# A nanobody against the ribosomal silencing factor RsfS

The starting design is a nanobody (VHH) that rests all three of its CDR loops on RsfS, a ribosomal silencing factor from Fibrobacterota. Nothing here was measured: structures and outcomes alike are computed predictions.

Target sequence: MKNTAEKPLGGKELVDVVVKSAQEKLAEEIVVIDISELHGTADWFIICQGDNTVHNSAIAGGIVGSTKELGTRPWREEGSEEGRWVLIDYSDVVVHIMLPELRTYYDLEELWSKGKRTDIPGASS

Starting binder sequence: QLQLVESGGGLVQAGGSMRLSCAASRNIIHYIVGWHRQAPGKQRELVAKILDVGTNYADSVKGRFTISRDNTKNTVYLQMNSLKVEDTAVYYCAAARPGDIKEYWGQGTQVTVSS

Predicted structure:
């Protein structure tokens, strides 16, 4: 039996679905940052990484597939075919999936160091 | 293709203020935009960067410089206060976004701080 799609996911409920989907695809170093008090265009940033570009594309597909099954589609998706740096923009929740070297280089976590950060354990090992 | 054009540089006395602008040829909402500088004989260094409301600064400029953006004008600003002679450099605007394999750089603008 499917969930009703009468109201799409948003906020923390959407964050939880994204995180669970990323964990199921074995994403690593998952970080959730609540930036709602910083008056930006988004309320939540989620950052994670896979081992390689194919892994990143699979993480992105898992996330988008899971949220779509629950009636929620991203406003914008960038880089999912290349898998080097993927953006999935749900408006109030923005997801970044990056190769480790790009994640270190751009250091997105430091940009939002004033947000409320939560580090999420991986699904296994 | 993204083009970036810096402006606002020039000569300023130590202790003074100056604002640099980086005008982008299109919407930069998902770009990380950074200001970098290079003094003669030195390596280029990051000064400040911004993505949405998230900002970060080099220790040497923290508290004196402020990066900001105006999405309606596709422009990123660097407000520089309490300028020091050691802030003298060519300042470059650079931008990168998800899904792109390269960074985009402006031509640079000279800032000279006199004592």
């Amino acid at each position: 039996m499917k969930n009703t799609a009468e109201k799409p996911l948003g906020g923390k409920e959407l964050v939880d679905v994204v995180v669970k989907s990323a964990q199921e695809k074995l994403a690593e170093e998952i970080v959730v940052i609540d930036i709602s008090e910083l008056h930006g265009t988004a309320d939540w940033f989620i950052i994670c990484q896979g081992d390689n570009t194919v892994h990143n594309s699979a993480i992105a597909g898992g996330i988008v597939g899971s949220t779509k099954e629950l009636g929620t589609r991203p406003w914008r998706e960038e880089g999912s075919e290349e898998g080097r740096w993927v953006l999935i923009d749900y408006s109030d929740v923005v997801v970044h999936i990056m190769l480790p070297e790009l994640r270190t280089y751009y250091d997105l976590e430091e940009l939002w160091s004033k947000g409320k950060r939560t580090d999420i354990p991986g699904a296994s090992s | 293709q993204l083009q970036l054009v810096e402006s606002g540089g020039g000569l300023v006395q130590a202790g003074g203020s100056m604002r640099l602008s980086c005008a982008a040829s299109r919407n930069i909402i998902h770009y990380i935009v950074g200001w970098h500088r290079q003094a003669p004989g030195k390596q280029r260094e990051l000064v400040a960067k911004i993505l949405d409301v998230g900002t970060n600064y080099a220790d040497s400029v923290k508290g004196r410089f402020t990066i900001s953006r105006d999405n309606t004008k596709n422009t990123v600003y660097l407000q520089m206060n309490s300028l020091k002679v050691e802030d003298t450099a060519v300042y470059y605007c650079a931008a990168a976004r998800p899904g792109d394999i390269k960074e985009y750089w402006g031509q640079g603008t000279q800032v000279t701080v006199s004592s």

Residues are numbered sequentially along each chain, not by an antibody scheme. The binder's CDR2 lies against the target's helical Leu108, Leu111 and Trp112 and the loop around Thr41. CDR3 covers the target's strand residues Trp85 and Leu87 and reaches Tyr105 and Tyr106, while CDR1 touches target residues including Arg76 and Tyr106. Each step mutates the running best binder, initially the starting design.

## 1. G99I

Problem: Binder Gly99, in CDR3, makes a backbone-to-backbone hydrogen bond with target Trp85. Rank G99I against the running best: which is predicted to bind more strongly?

Solution: The running best is predicted stronger and stays. Ile99 loses that hydrogen bond and only grazes target Glu78 and Glu82, suggesting that a branched side chain fits poorly here.

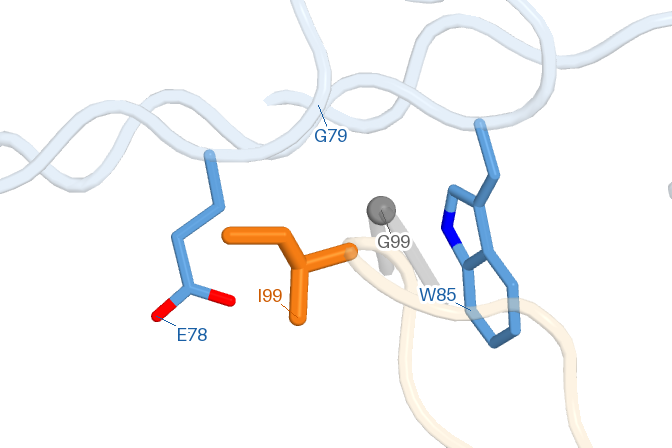
G99I near target Glu78, Gly79 and Trp85, with the old side chain gray, the new one orange and target residues blue. The close-ups each come from a single predicted structure, whose polar contacts are dashed; only those that persist from model to model count as bonds in the text.

## 2. G54A

Problem: Binder Gly54, in CDR2, makes only faint contact with target Leu111 and Trp112. Does G54A help or hurt predicted binding?

Solution: It helps greatly, and the variant becomes the running best. Ala54 packs against both residues, its methyl group probably filling a hydrophobic gap. The gain comes despite losses elsewhere, including the salt bridge from binder Arg97 to target Glu78.

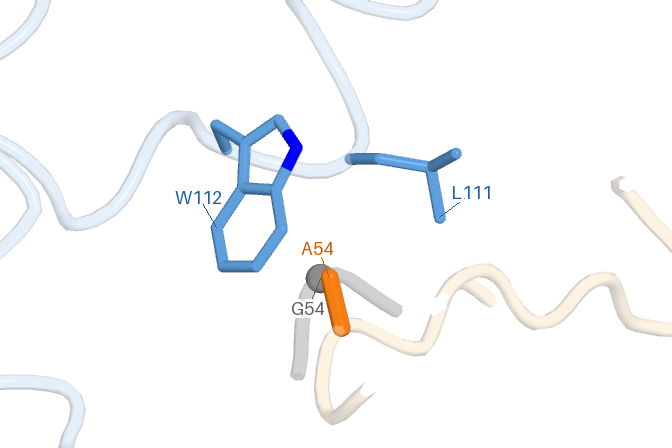
G54A beside target Leu111 and Trp112.

## 3. N56A/I101P

Problem: Binder Asn56, in CDR2, touches and hydrogen-bonds to target Glu110, while binder Ile101, in CDR3, brushes target Arg84. Would N56A/I101P be a stronger or a weaker candidate?

Solution: Stronger, by prediction, and both mutations carry forward. Ala56 lies against target Glu110 and Leu111, while Pro101 skims target Glu82 and Arg84. Binder Lys49 gains a salt bridge to target Glu110 and a hydrogen bond to the backbone of target Asp107. Removing asparagine may free the glutamate for lysine, but neither mutation can be credited alone.

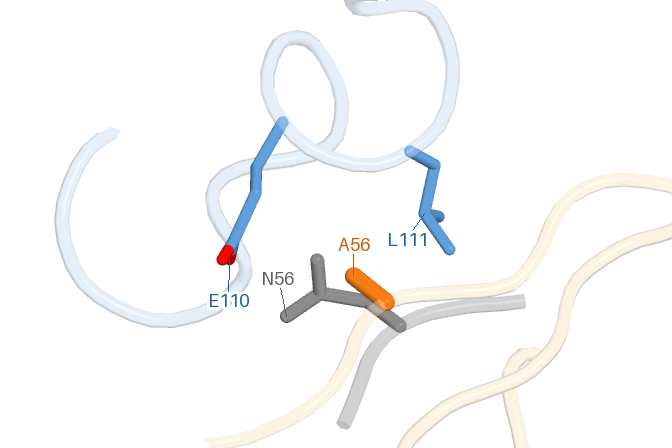
N56A beside target Glu110 and Leu111.

## 4. P98K

Problem: Binder Pro98, in CDR3, rests on target Trp85 and Leu87. After P98K, does predicted binding go down?

Solution: Yes, it goes down, so proline stays. Lys98 gives up that packing and sits near target Arg76. Trading hydrophobic contact for repulsion between positive charges is the likely cost.

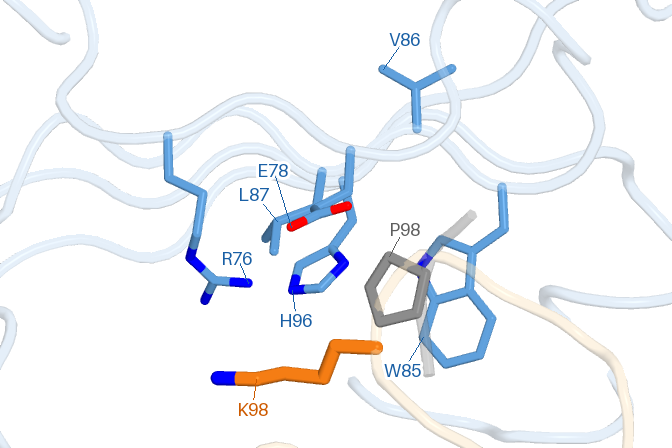
P98K near target Arg76, Trp85 and Leu87.

## 5. R97M/G99N

Problem: In the running best, binder Arg97 in CDR3 again forms a salt bridge with target Glu78, close to the target's like-charged Arg76. Binder Gly99 hydrogen-bonds to the backbone of target Trp85. Should R97M/G99N be considered a gain-of-binding variant?

Solution: No, it loses a great deal of predicted binding and is dropped. Met97 forfeits the salt bridge and scarcely reaches target Trp85, while Asn99 keeps the backbone bond. The missing charge, the loss of glycine's flexibility, or both could be responsible.

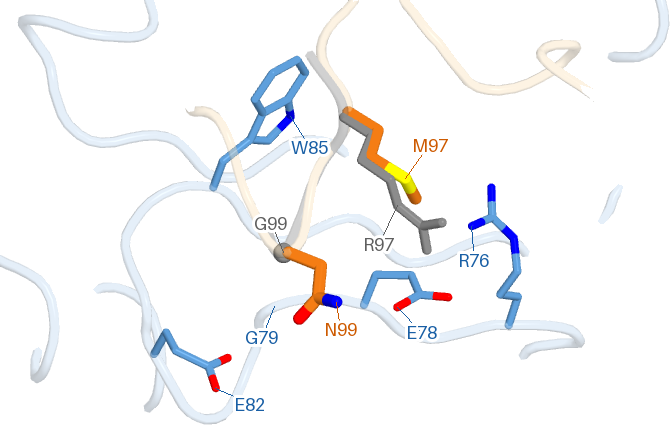
R97M/G99N near target Arg76, Glu78 and Trp85.

## 6. P98L

Problem: Binder Pro98 contacts target Trp85 and Leu87. Rank P98L against the running best: which is predicted to bind more strongly?

Solution: The variant is predicted stronger and becomes the running best. Leu98 packs against target Trp85 and His96, although binder Gly99 loses its backbone hydrogen bond. An uncharged side chain with more reach than proline seems to suit this largely nonpolar patch.

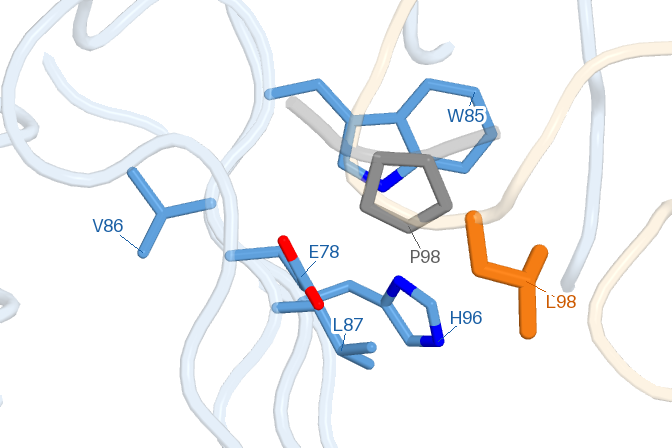
P98L near target Trp85, Leu87 and His96.

## 7. R97T

Problem: Binder Arg97 pairs with target Glu78 while lying near target Arg76. Does R97T help or hurt predicted binding?

Solution: It hurts, so arginine stays. Thr97 only grazes target Trp85, and binder His30 loses a hydrogen bond to target Arg76. The salt bridge apparently outweighs any repulsion between the two arginines.

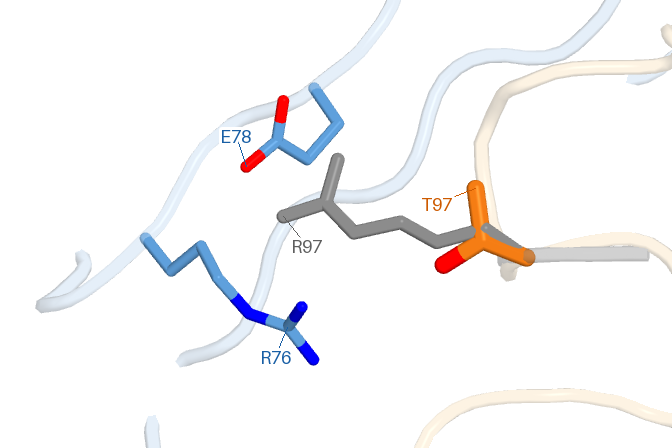
R97T beside target Arg76 and Glu78.

## 8. D52P

Problem: Binder Asp52, in CDR2, touches target Gly40, Thr41 and Trp112, and hydrogen-bonds to that threonine's backbone and side chain. Would D52P be a stronger or a weaker candidate?

Solution: Far weaker, by prediction, and it is set aside. Pro52 holds no consistent contact with the target. Its ring cannot replace the carboxylate's hydrogen bonds and may also distort the loop.

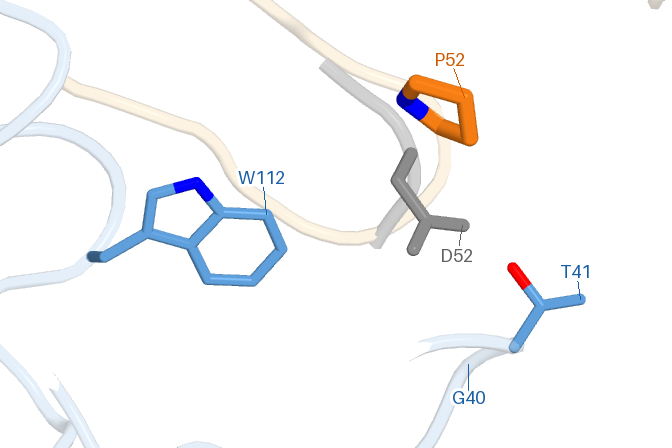
D52P near target Gly40, Thr41 and Trp112.

## 9. L51M

Problem: Binder Leu51, in CDR2, leans on target Leu111. After L51M, does predicted binding go down?

Solution: No, it stays about level, and leucine is retained. Met51 reaches target Phe45 and Trp112 as well as Leu111, but binder Ile32 and Leu98 lose packing elsewhere. These changes may cancel out.

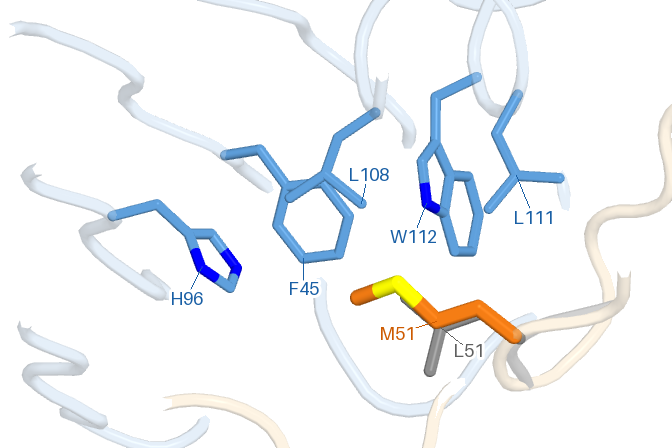
L51M near target Phe45, Leu111 and Trp112.

## 10. P101Y

Problem: Binder Pro101 now nestles against target Arg84, Trp85 and Leu102, and its backbone hydrogen-bonds to target Tyr106. Should P101Y be considered a gain-of-binding variant?

Solution: No, it loses predicted binding, so proline stays. Tyr101 keeps contact with target Arg84 and Leu102 but loses Trp85 and the hydrogen bond. Proline's compact, rigid ring probably positions the loop for both.

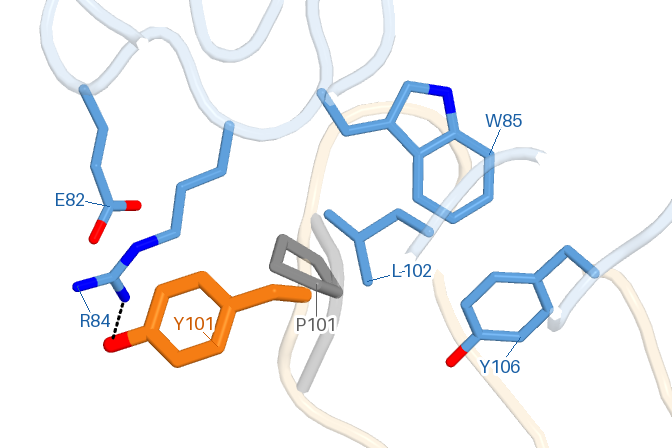
P101Y near target Arg84, Trp85, Leu102 and Tyr106.

## 11. L98V/E103R

Problem: Binder Leu98 touches target Trp85 and His96. Binder Glu103, also in CDR3, lies against and hydrogen-bonds to target Tyr105. Rank L98V/E103R against the running best: which is predicted to bind more strongly?

Solution: The running best is predicted far stronger and stays. Val98 keeps both partners and adds target Leu87, and Arg103 still bonds to target Tyr105. Binder Asp52 loses packing on target Thr41, but the contacts do not explain so large a drop, and neither mutation is isolated.

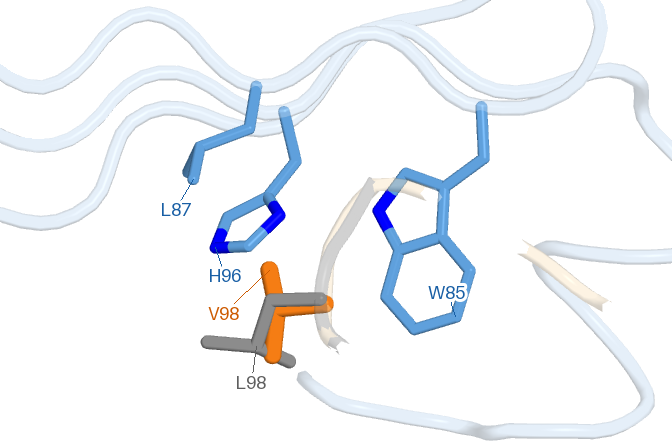
L98V near target Trp85, Leu87 and His96.

## 12. L51D/P101S

Problem: Binder Leu51 contacts target Leu111, and binder Pro101 engages target Arg84, Trp85, Leu102 and Tyr106. Does L51D/P101S help or hurt predicted binding?

Solution: It hurts badly, and neither mutation is kept. Asp51 adds a hydrogen bond to target Trp112. Ser101 adds one to target Arg84 but loses Trp85 and Tyr106, and binder Asp52 loses its packing. A charge among hydrophobic residues and a looser CDR3 could each contribute.

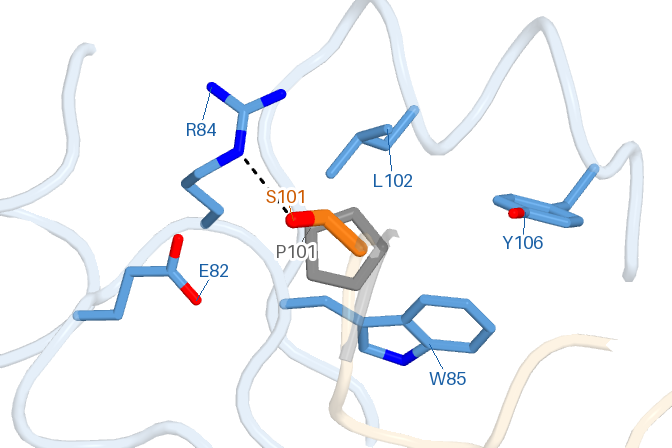
P101S near target Arg84, Trp85, Leu102 and Tyr106.

## 13. G99Y

Problem: Binder Gly99 now only skims target Glu78, Gly79, Trp85 and Leu87. Would G99Y be a stronger or a weaker candidate?

Solution: It is predicted to be much weaker, so glycine stays. Tyr99 packs against target Glu78, Trp85 and Leu87, yet binder His30 loses its hold on target Arg76. Making room for the ring may shift the neighboring loops, costing more than the new contacts return.

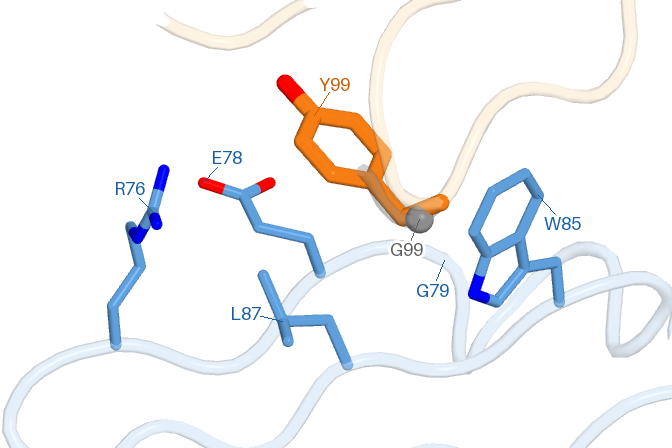
G99Y near target Arg76, Glu78, Trp85 and Leu87.

## 14. L51I

Problem: Binder Leu51 sits against target Leu111. After L51I, does predicted binding go down?

Solution: No, it holds roughly level, leaving the running best unchanged. Ile51 touches target Leu111 and Trp112, while binder His30 and Val53 lose some contact. As with methionine, a hydrophobic side chain of similar size seems to serve equally well.

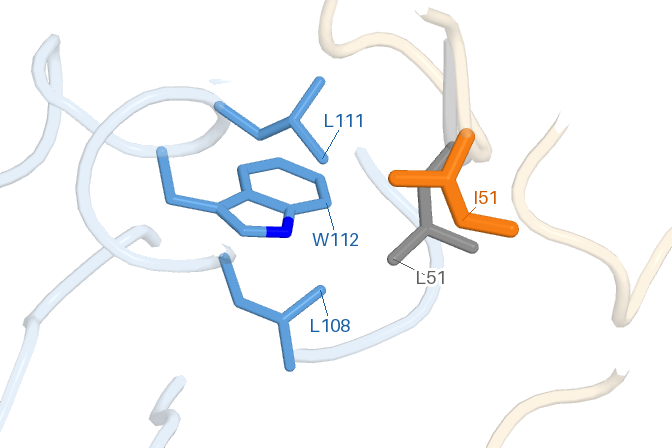
L51I near target Leu108, Leu111 and Trp112.

## 15. A96F

Problem: Binder Ala96, in CDR3, rests on target Tyr106. Should A96F be considered a gain-of-binding variant?

Solution: No, predicted binding falls sharply, and alanine stays. Phe96 contacts target Trp85 and Tyr106, but binder Pro101 loses its packing on the former and binder Ile32 on the latter. The ring probably crowds its neighbors out.

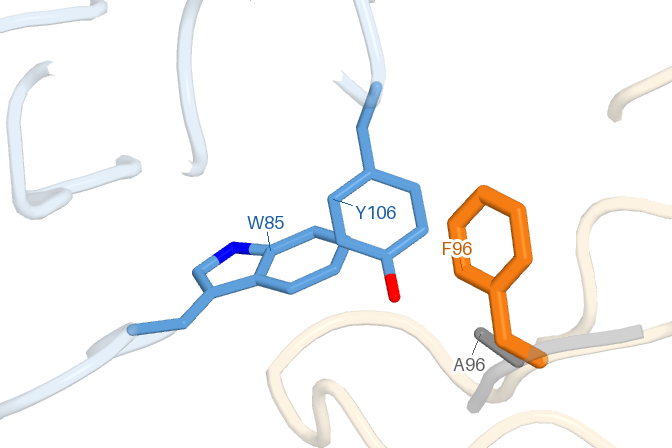
A96F beside target Trp85 and Tyr106.

## 16. A56N/P101V

Problem: Binder Ala56 touches target Glu110, and binder Pro101 meets target Arg84, Trp85, Leu102 and Tyr106. Rank A56N/P101V against the running best: which is predicted to bind more strongly?

Solution: The running best is predicted stronger and is retained. Asn56 merely brushes target Glu110 and Leu111, and Val101 keeps only target Arg84 and Leu102. Binder Lys49 loses the salt bridge and hydrogen bond gained in step 3. This fits the idea that asparagine obstructs the lysine, though either mutation could account for the drop.

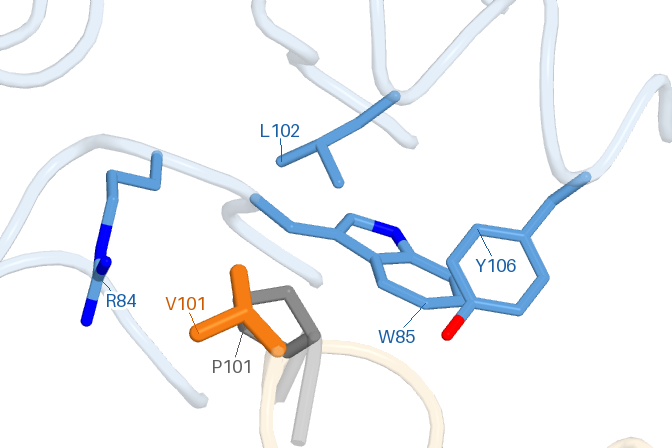
P101V near target Arg84, Trp85, Leu102 and Tyr106.

## 17. G99L/E103Y

Problem: Binder Gly99 lightly touches target Glu78, Gly79, Trp85 and Leu87, while binder Glu103 contacts and hydrogen-bonds to target Tyr105. Does G99L/E103Y help or hurt predicted binding?

Solution: It hurts severely, and the pair is dropped. The variant cannot be placed reliably on the target, so contacts offer no explanation. The result agrees with the other replacements of Gly99, but E103Y may contribute too.

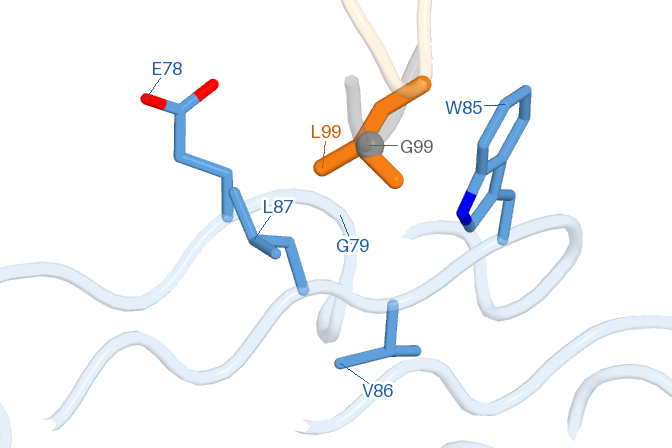
G99L near target Glu78, Gly79, Trp85 and Leu87.

## What this target wants from a binder

The overall best design comes from step 6: QLQLVESGGGLVQAGGSMRLSCAASRNIIHYIVGWHRQAPGKQRELVAKILDVATAYADSVKGRFTISRDNTKNTVYLQMNSLKVEDTAVYYCAAARLGDPKEYWGQGTQVTVSS

It carries G54A/N56A/P98L/I101P, has a confidently modelled interface and is predicted to bind far better than the start.

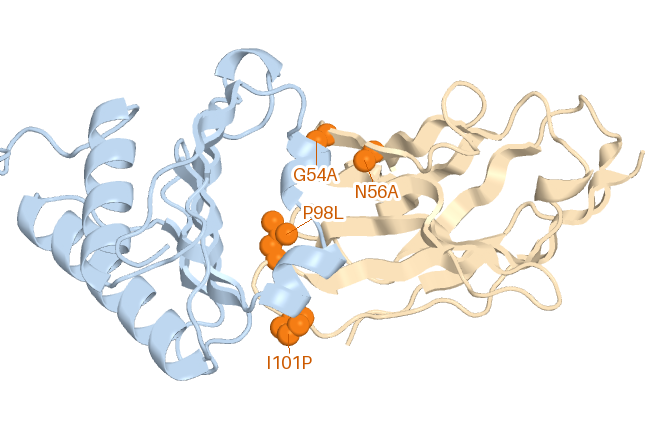
The final complex, with the target pale blue, the binder pale orange and side chains that differ from the start as orange spheres.

In CDR2, the predictions favor hydrophobic packing against target Leu111 and Trp112. Alanine at binder position 54 gives the largest gain, and position 51 accepts leucine, isoleucine or methionine. Polar anchors flank this patch: binder Asp52 bonds to target Thr41, and binder Lys49 pairs with target Glu110, perhaps helped by a small residue at 56.

In CDR3, they favor leucine at 98 and proline at 101 around target Trp85, arginine at 97 opposite target Glu78, and minimal bulk at binder Ala96 and Gly99. Keeping binder Glu103 against target Tyr105 is prudent, though it was only replaced alongside other mutations.

The predictions argue against proline at 52, lysine at 98, large side chains at 96 or 99 and, less certainly, a charge at 51. Extra contacts alone are a poor guide, especially when they cost neighboring residues their own.